# Antibody Fv design against acyl carrier protein from Pseudomonas viridiflava

Target sequence: MDAEANREELTQEIIELFVSIIGFTPREAVSAQTNFIKDFDIIDDDLTCFMMQVKWRYKLNPDPGWQKIETIDEVVNLVMGKR

Starting Fv, heavy chain (HC) and light chain (LC), each numbered sequentially: VH: QVQLVQSGAEVKKPGSSVKVSCKASGGSFSNKAFGWVRQAPGQGLEWVGSVIATSGTANYARKFQGRVTITADKSSNIAYMELTSLRFEDTAVYYCARAFFLLGRDSFEIAGILFMVWGQGTTVTVSS VL: QSALTQPPSASGSPGQSVTISCTGTYNDDDDDEIFSWYQQHAGKVPKLMIFEDSAMPSGVPDRFSGSKSGNTASLTVSGLQAEDEADYYCSSTADSDPRVVFGGGTKLTVL

Here is the predicted structure of the unmutated complex.
């Protein structure tokens, strides 16, 4: 299928991963535009745990850029660019 | 970042009970899991049990079933471990730790637990 | 009840590599076990070093690595340094929710 369909599917997968790992965000409150810090004050260990699992799950290279990532959509970009 | 500060050392007699507290600060307490791990002098790490703060659901190692109660108080941000019918063998350092869930690589089911943040430990000495 | 078997000791000279094994023995042999590794210096609290093949991003030197084959996880410390002298514990989750098992620990000595 085309890249837009693949992106949408990946976006939903990453949202599900986020909701499951973080554990206190309702699924319906999370979208591609969700900002971890501004919307949920997710910092430090919670963010580290989430990003580490994204890296592990999608077999990303050692991750020099993840510390600048603040939104679900930026995580999707990272995964799409490294697959 | 989350910090865990535990209550002070305890000296107890056999047959009594101990309740150790673990106060979390610097992060959200709700929707978190906390584990308790002990270490007897010169021995390895031993998982005692864990609790999910939101639901109050607790799981215990089979060895402690019936003698341990692990709870979380969301209003005070404190997790507790109470161990009853103390024996000399219960002499140990008791650590609380914040549990982080791992999902399976190809699923959304919990497949593992990481203990990233540890309290300083509480020494419990059972002595007559 | 699941058990994790580690060698009680390991040693190496500075600059060498050392590998510590951790083998599961009972139940939950479904190939989805996730292993983690903790370091504990004498008198200190444990520190999470590795989950599966990945070093924790903060405070863990890249000379620490993990691997897994079947029921056996391995921790490898390359370029061994004096500060690596510590006890090392593997851990896994034995069931879906949330039973945790630790290995007996391996005392690593730097010669």
């Amino acid at each position: 299928m085309d890249a837009e369909a693949n992106r949408e599917e990946l976006t939903q997968e990453i949202i599900e991963l986020f909701v499951s790992i973080i554990g206190f965000t309702p699924r319906e409150a999370v979208s591609a535009q969700t900002n971890f810090i501004k919307d949920f004050d997710i910092i430090d260990d919670d963010l580290t745990c989430f990003m580490m699992q994204v890296k592990w799950r999608y077999k990303l290279n050692p991750d020099p850029g993840w510390q600048k990532i603040e939104t679900i959509d930026e995580v999707v970009n990272l995964v799409m660019g490294k697959r | 970042q989350v910090q865990l500060v535990q209550s002070g050392a305890e000296v107890k007699k056999p047959g009594s009970s101990v309740k150790v507290s673990c106060k979390a600060s610097g992060g959200s307490f709700s929707n978190k899991a906390f584990g308790w791990v002990r270490q007897a002098p010169g021995q390895g790490l031993e998982w005692v049990g864990s609790v999910i703060a939101t639901s109050g659901t607790a799981n215990y190692a089979r060895k402690f079933q019936g003698r341990v109660t692990i709870t979380a108080d969301k209003s005070s941000n404190i997790a507790y471990m109470e161990l009853t019918s103390l024996r000399f063998e219960d002499t140990a350092v008791y650590y609380c730790a914040r549990a982080f869930f791992l999902l399976g690589r190809d699923s959304f089911e919990i497949a593992g637990i990481l203990f990233m943040v540890w309290g300083q430990g509480t020494t419990v000495t059972v002595s007559s | 009840q699941s058990a994790l078997t580690q060698p009680p000791s390991a040693s190496g000279s500075p600059g060498q590599s050392v590998t510590i094994s951790c083998t599961g023995t009972y139940n939950d042999d479904d190939d989805d076990e996730i292993f983690s590794w903790y370091q504990q210096h004498a008198g200190k609290v444990p520190k999470l070093m590795i989950f599966e093949d990945s070093a924790m991003p903060s405070g863990v030197p890249d000379r620490f690595s993990g691997s897994k084959s079947g029921n056996t996880a391995s921790l490898t410390v390359s370029g061994l340094q004096a500060e690596d002298e510590a006890d090392y514990y593997c851990s896994s989750t034995a069931d879906s929710d949330p039973r945790v098992v630790f290995g007996g620990g391996t005392k690593l000595t730097v010669l």

All structures and binding outcomes here are computed, and none has been checked by experiment.

## Around target M52

Trial 1 combines HC S to G at position 107, HC L to G at 114 and LC F to V at 51. With these mutations, binding is predicted to be compromised. No reliable pose emerges. Previously, the HC S107 backbone hydrogen-bonded to target R57, HC L114 grazed M52, and LC F51 lay against M52 and W56. Smaller side chains may leave this surface poorly covered.

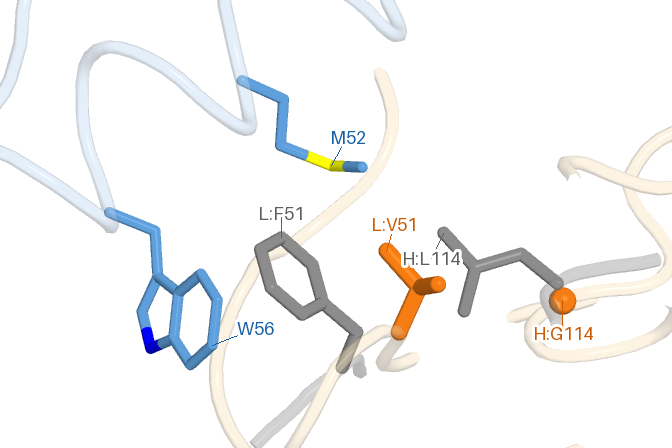
LC F51V and HC L114G, overlaid on the earlier pose near target M52 and W56, with old side chains gray, new ones orange and target residues blue. Dashes in these pictures mark polar contacts in a single prediction; the text goes by what most predictions agree on, which may be fewer bonds.

Trial 2 logs HC A to G at position 99, LC M to R at 56 and LC S to G at 96. Predicted affinity: worsened. Neither glycine site contacts the target steadily before or after. LC R56 gives up the methionine's contact with target M52, and LC P57 leaves target T48.

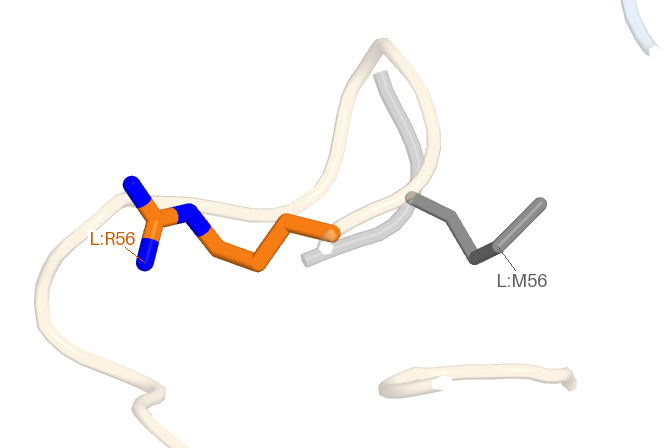
LC M56R, with the old binder overlaid on the new pose and no target residue close enough to draw.

Trial 3 takes LC M to R at position 56 alone. This form is predicted to grip the target less tightly. It finds no dependable pose, suggesting that a charged group is a poor substitute for methionine against nonpolar target M52.

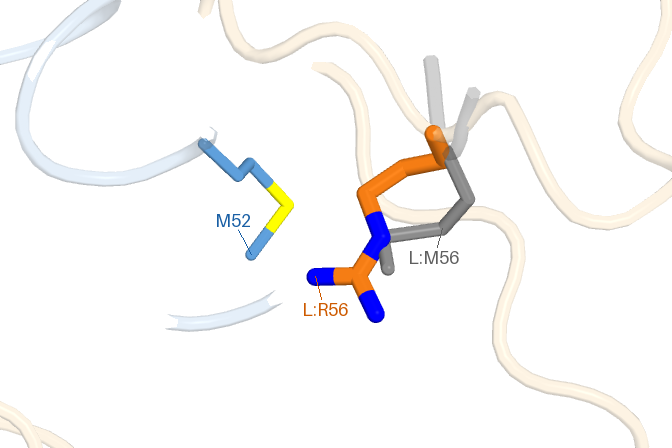
LC M56R, overlaid on the earlier pose beside target M52.

## The first heavy-chain loop

Trial 4 places HC N to D at position 31, and the binder is expected to bind about the same. Neither residue makes steady contact, which may be why the charge is tolerated. Elsewhere, HC F100 trades target D45 and D46 for M52.

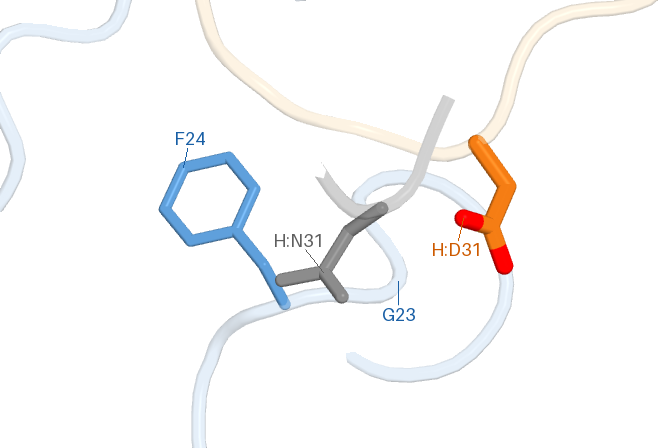
HC N31D near target G23 and F24.

Trial 5 is HC S to T at position 28. Predicted outcome: essentially no change in affinity. Neither side chain engages the target, so the added methyl group appears to have nothing to bury. The starting design remains the current lead.

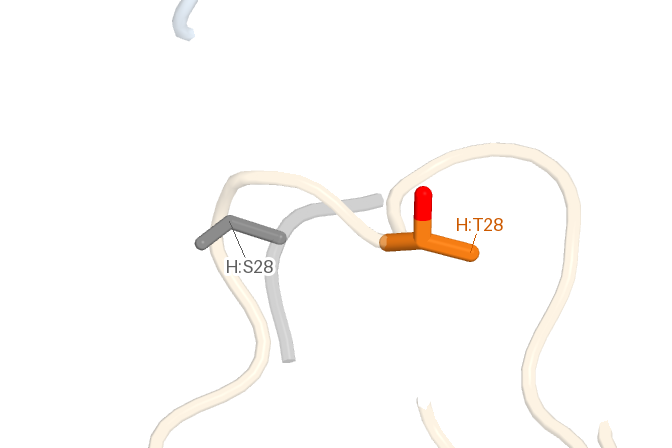
HC S28T, with no target residue within drawing range.

## Target W56 and the neighboring helices

Trial 6 combines HC S to G at position 55, HC L to I at 102 and LC E to F at 52. With these, binding is expected to improve. LC E52 touched only target W56, whereas F52 spans M52, Q53 and W56, a largely nonpolar patch that plausibly prefers a ring to a carboxylate. HC G55 now brushes target T25, and HC I102 loosens its contact with Q53.

The pose shifts: LC F51 leaves M52 and W56, while HC K32, I52 and F100 reach target F40, G23 and I21, respectively. No mutation can take sole credit, and all three carry forward in the current lead.

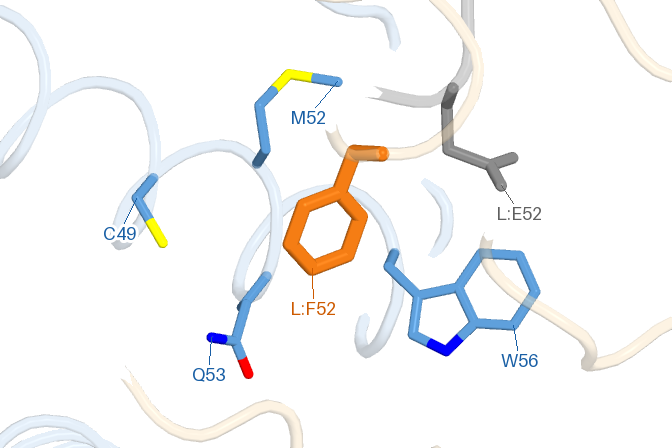
LC E52F against target C49, M52, Q53 and W56, with the old binder overlaid on the new pose.

Trial 7 logs LC I to N at position 34. Predicted affinity: greatly worsened. Isoleucine rested on target W56, which asparagine hardly reaches. The pose moves, breaking HC contacts with target I21, G23 and F40. Nonpolar cover on the indole ring seems to steady the whole interface.

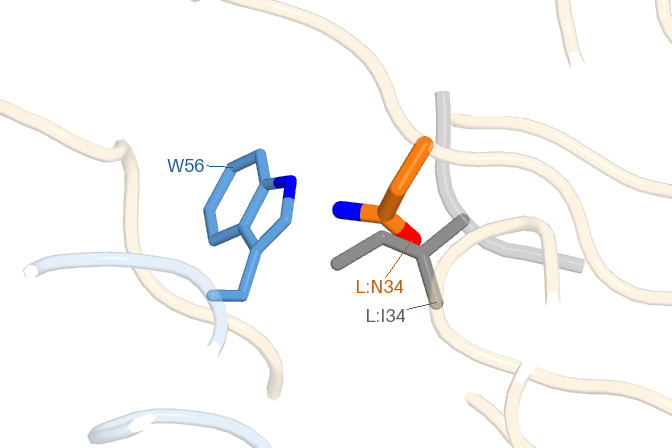
LC I34N beside target W56.

Trial 8 joins HC F to L at position 108, HC L to V at 114 and LC P to L at 57. This form is predicted to hold the target less tightly. HC L108 keeps target E16 and L17 but loses R57, whose guanidinium group may favor an aromatic neighbor. HC 114 still only skims C49, and LC L57 gains packing on D45 and T48, apparently without compensating.

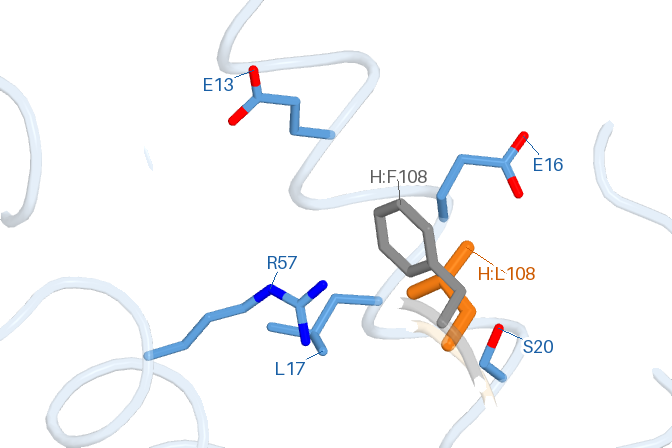
HC F108L among target E13, E16, L17, S20 and R57.

## The target loop from G23 to P26

Trial 9 makes three HC mutations: N to D at position 31, T to D at 54 and G back to S at 55. With these in place, the binder is predicted to bind better. HC D31 settles against target F24 and F40, where asparagine had no steady contact. HC D54 preserves packing on T25, and HC S55 adds a hydrogen bond to it that a glycine side chain cannot offer. HC D31 alone was neutral in the earlier pose, so the gain may depend on the new pose or its companions. This variant becomes the current lead.

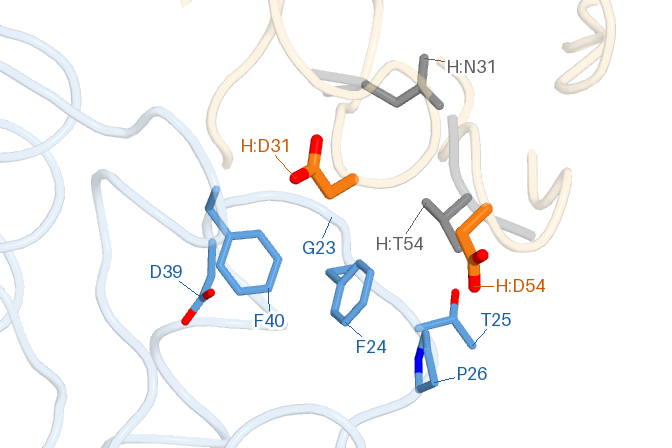
HC T54D and N31D by target G23, F24, T25, P26, D39 and F40.

## Aromatic residues and the third heavy-chain loop

Trial 10 is LC F to S at position 52. Predicted outcome: a large loss of affinity. Serine abandons target M52 and Q53 and only grazes W56. The pose shifts, and HC contacts with target G23, T25 and F40 disappear. This single mutation supports a central role for the ring.

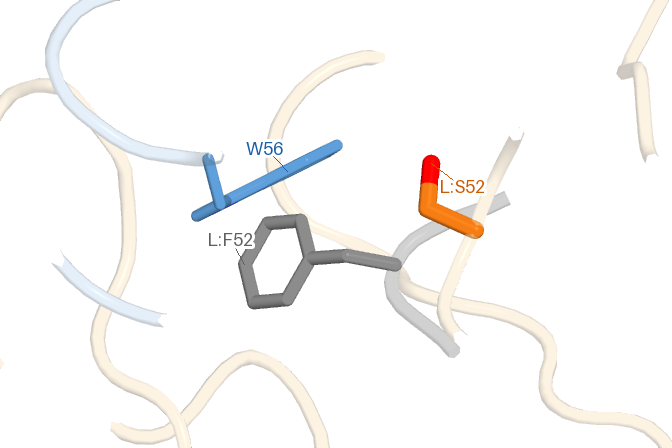
LC F52S near target W56, with the old binder overlaid on the new pose.

Trial 11 combines HC F to A at position 101, HC G to D at 104 and LC F to E at 52. Modelled binding is severely compromised. HC F101 covered target I21 and G23, with backbone hydrogen bonds to I21 and Q53, whereas alanine merely brushes Q53. HC D104 loses glycine's backbone bond to R57 and forms no salt bridge in return. LC E52 retains only W56, and the pose shifts. Any of these losses could contribute.

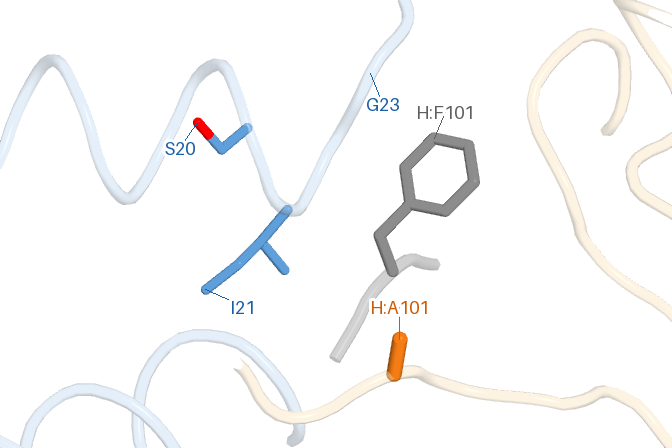
HC F101A beside target S20, I21 and G23.

Trial 12 logs HC F to W at position 100. Predicted affinity: sharply worsened. Phenylalanine sat among target I21, I22, D46 and C49. Tryptophan keeps the latter two but exchanges the isoleucines for D45, and HC contacts with target G23, T25 and F40 are lost. The larger ring probably does not fit this hydrophobic site.

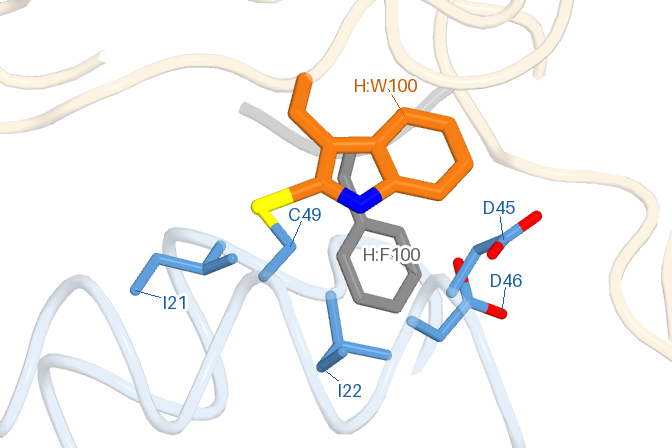
HC F100W among target I21, I22, D45, D46 and C49.

Trial 13 makes HC F to E at position 100, L to A at 103 and F to V at 108. This form is predicted to grip far less tightly. HC E100 keeps only target C49, HC A103 leaves L17, S20 and I21, and HC V108 loses steady contact altogether. The pose shifts, likely reflecting lost hydrophobic bulk and perhaps a new negative charge near target D46.

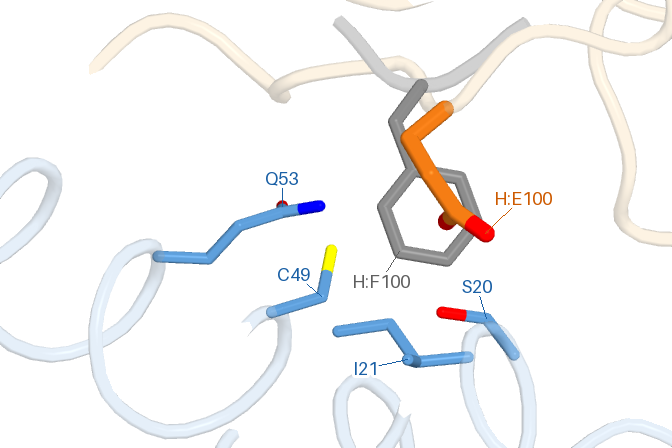
HC F100E near target S20, I21, C49 and Q53, with the old binder overlaid on the new pose.

Trial 14 places HC L to I at position 103, and the binder is expected to bind better. Both residues lie against target L17, S20 and I21 and bond to Q53 through the backbone, while HC D54 stops packing on T25. The contacts do not explain the gain, though beta branching might refine the fit. HC I103 joins the current lead.

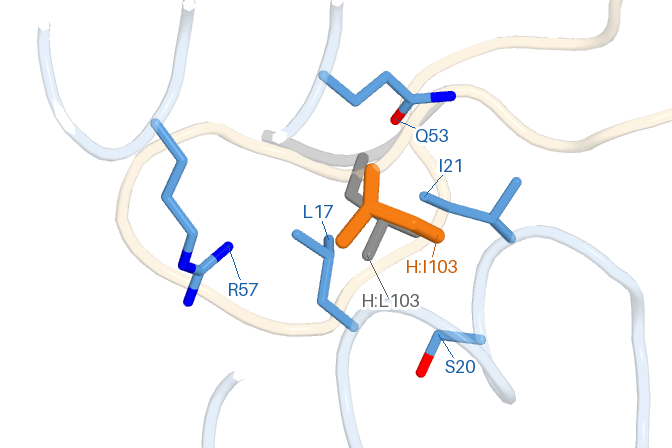
HC L103I among target L17, S20, I21, Q53 and R57.

Trial 15 is HC S to T at position 28, I to F at 102 and L to F at 114. Predicted outcome: a steep loss of affinity. HC 28 loses its faint contact with target F40 and D41. HC F102 and F114 turn glancing contacts into packing on Q53 and C49, yet HC contacts with target G23, P26 and F40 vanish. The added bulk may push the binder off those sites.

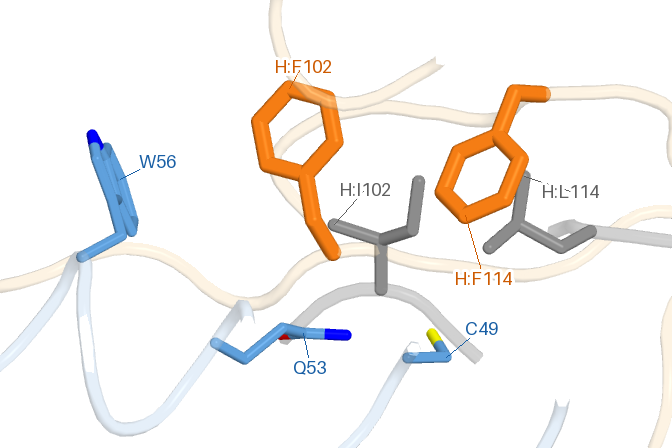
HC I102F and L114F near target C49, Q53 and W56.

Trial 16 combines HC G to D at position 104, HC F to G at 108 and LC F to E at 52. Binding is expected to be badly compromised. No credible pose is found. The original HC residues engaged target E16, L17 and R57, and the LC ring covered M52, Q53 and W56. Removing both rings may leave too little to anchor the binder.

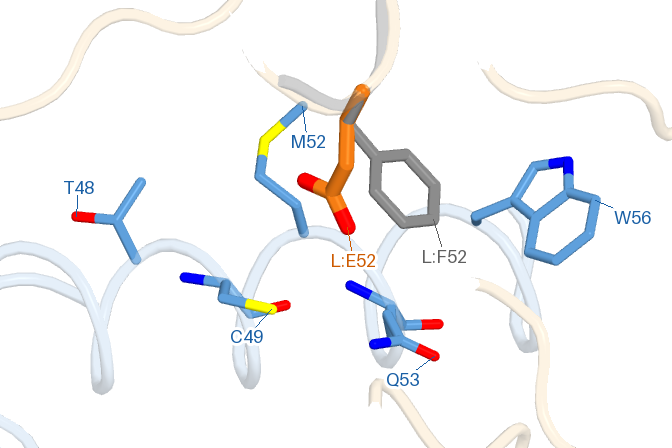
LC F52E, overlaid on the earlier pose by target T48, C49, M52, Q53 and W56.

Trial 17 logs HC S to F at position 30, F to Q at 100 and F to V at 101. Predicted affinity: worsened. HC F30, where serine only grazed target F24, takes up I21, I22, I42 and D46, all formerly covered by HC F100. HC Q100 hydrogen-bonds to Q53 and the backbone of D46 and F50. HC V101 loses G23 and the backbone bond to I21, and HC D31 leaves F24 and F40. The new contacts apparently fall short of replacing the old.

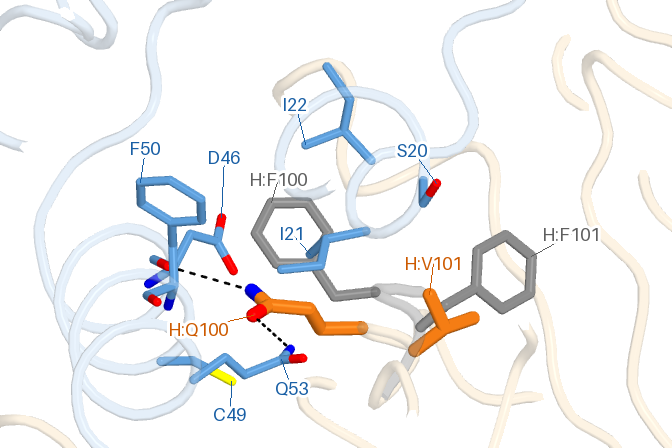
HC F100Q and F101V among target S20, I21, I22, D46, C49, F50 and Q53.

## What the target favors

The best design comes from trial 14 and is predicted to bind far better than the start, with a confidently modelled interface. It carries HC N31D, T54D, L102I and L103I, plus LC E52F.

Final sequence: VH: QVQLVQSGAEVKKPGSSVKVSCKASGGSFSDKAFGWVRQAPGQGLEWVGSVIADSGTANYARKFQGRVTITADKSSNIAYMELTSLRFEDTAVYYCARAFFIIGRDSFEIAGILFMVWGQGTTVTVSS VL: QSALTQPPSASGSPGQSVTISCTGTYNDDDDDEIFSWYQQHAGKVPKLMIFFDSAMPSGVPDRFSGSKSGNTASLTVSGLQAEDEADYYCSSTADSDPRVVFGGGTKLTVL

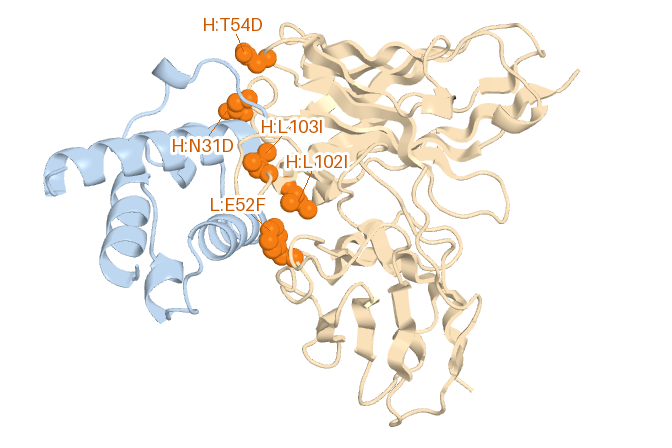
The final complex, with the target pale blue, the binder pale orange and side chains that differ from the start as orange spheres.

The predictions favor well-fitted nonpolar side chains on the target's helices. Single mutations support phenylalanine at LC 52 and isoleucine at LC 34 around target W56, phenylalanine at HC 100 against I21, I22, I42 and C49, and isoleucine at HC 103 against L17, S20 and I21. Combined mutations suggest, less firmly, keeping HC F101, G104 and F108.

Polar contacts complete the modelled interface. The third HC loop bonds through its backbone to target I21, Q53 and R57, and HC R98 pairs with D46. HC D54 hydrogen-bonds to target T25, while HC D31 rests on F24 and F40.

The predictions disfavor small polar residues facing target W56, arginine at LC 56, tryptophan at HC 100 and, tentatively, extra bulk at HC 102 and 114. They favor preserving contact with target G23 and F40, which repeatedly disappears in variants predicted to bind much more weakly.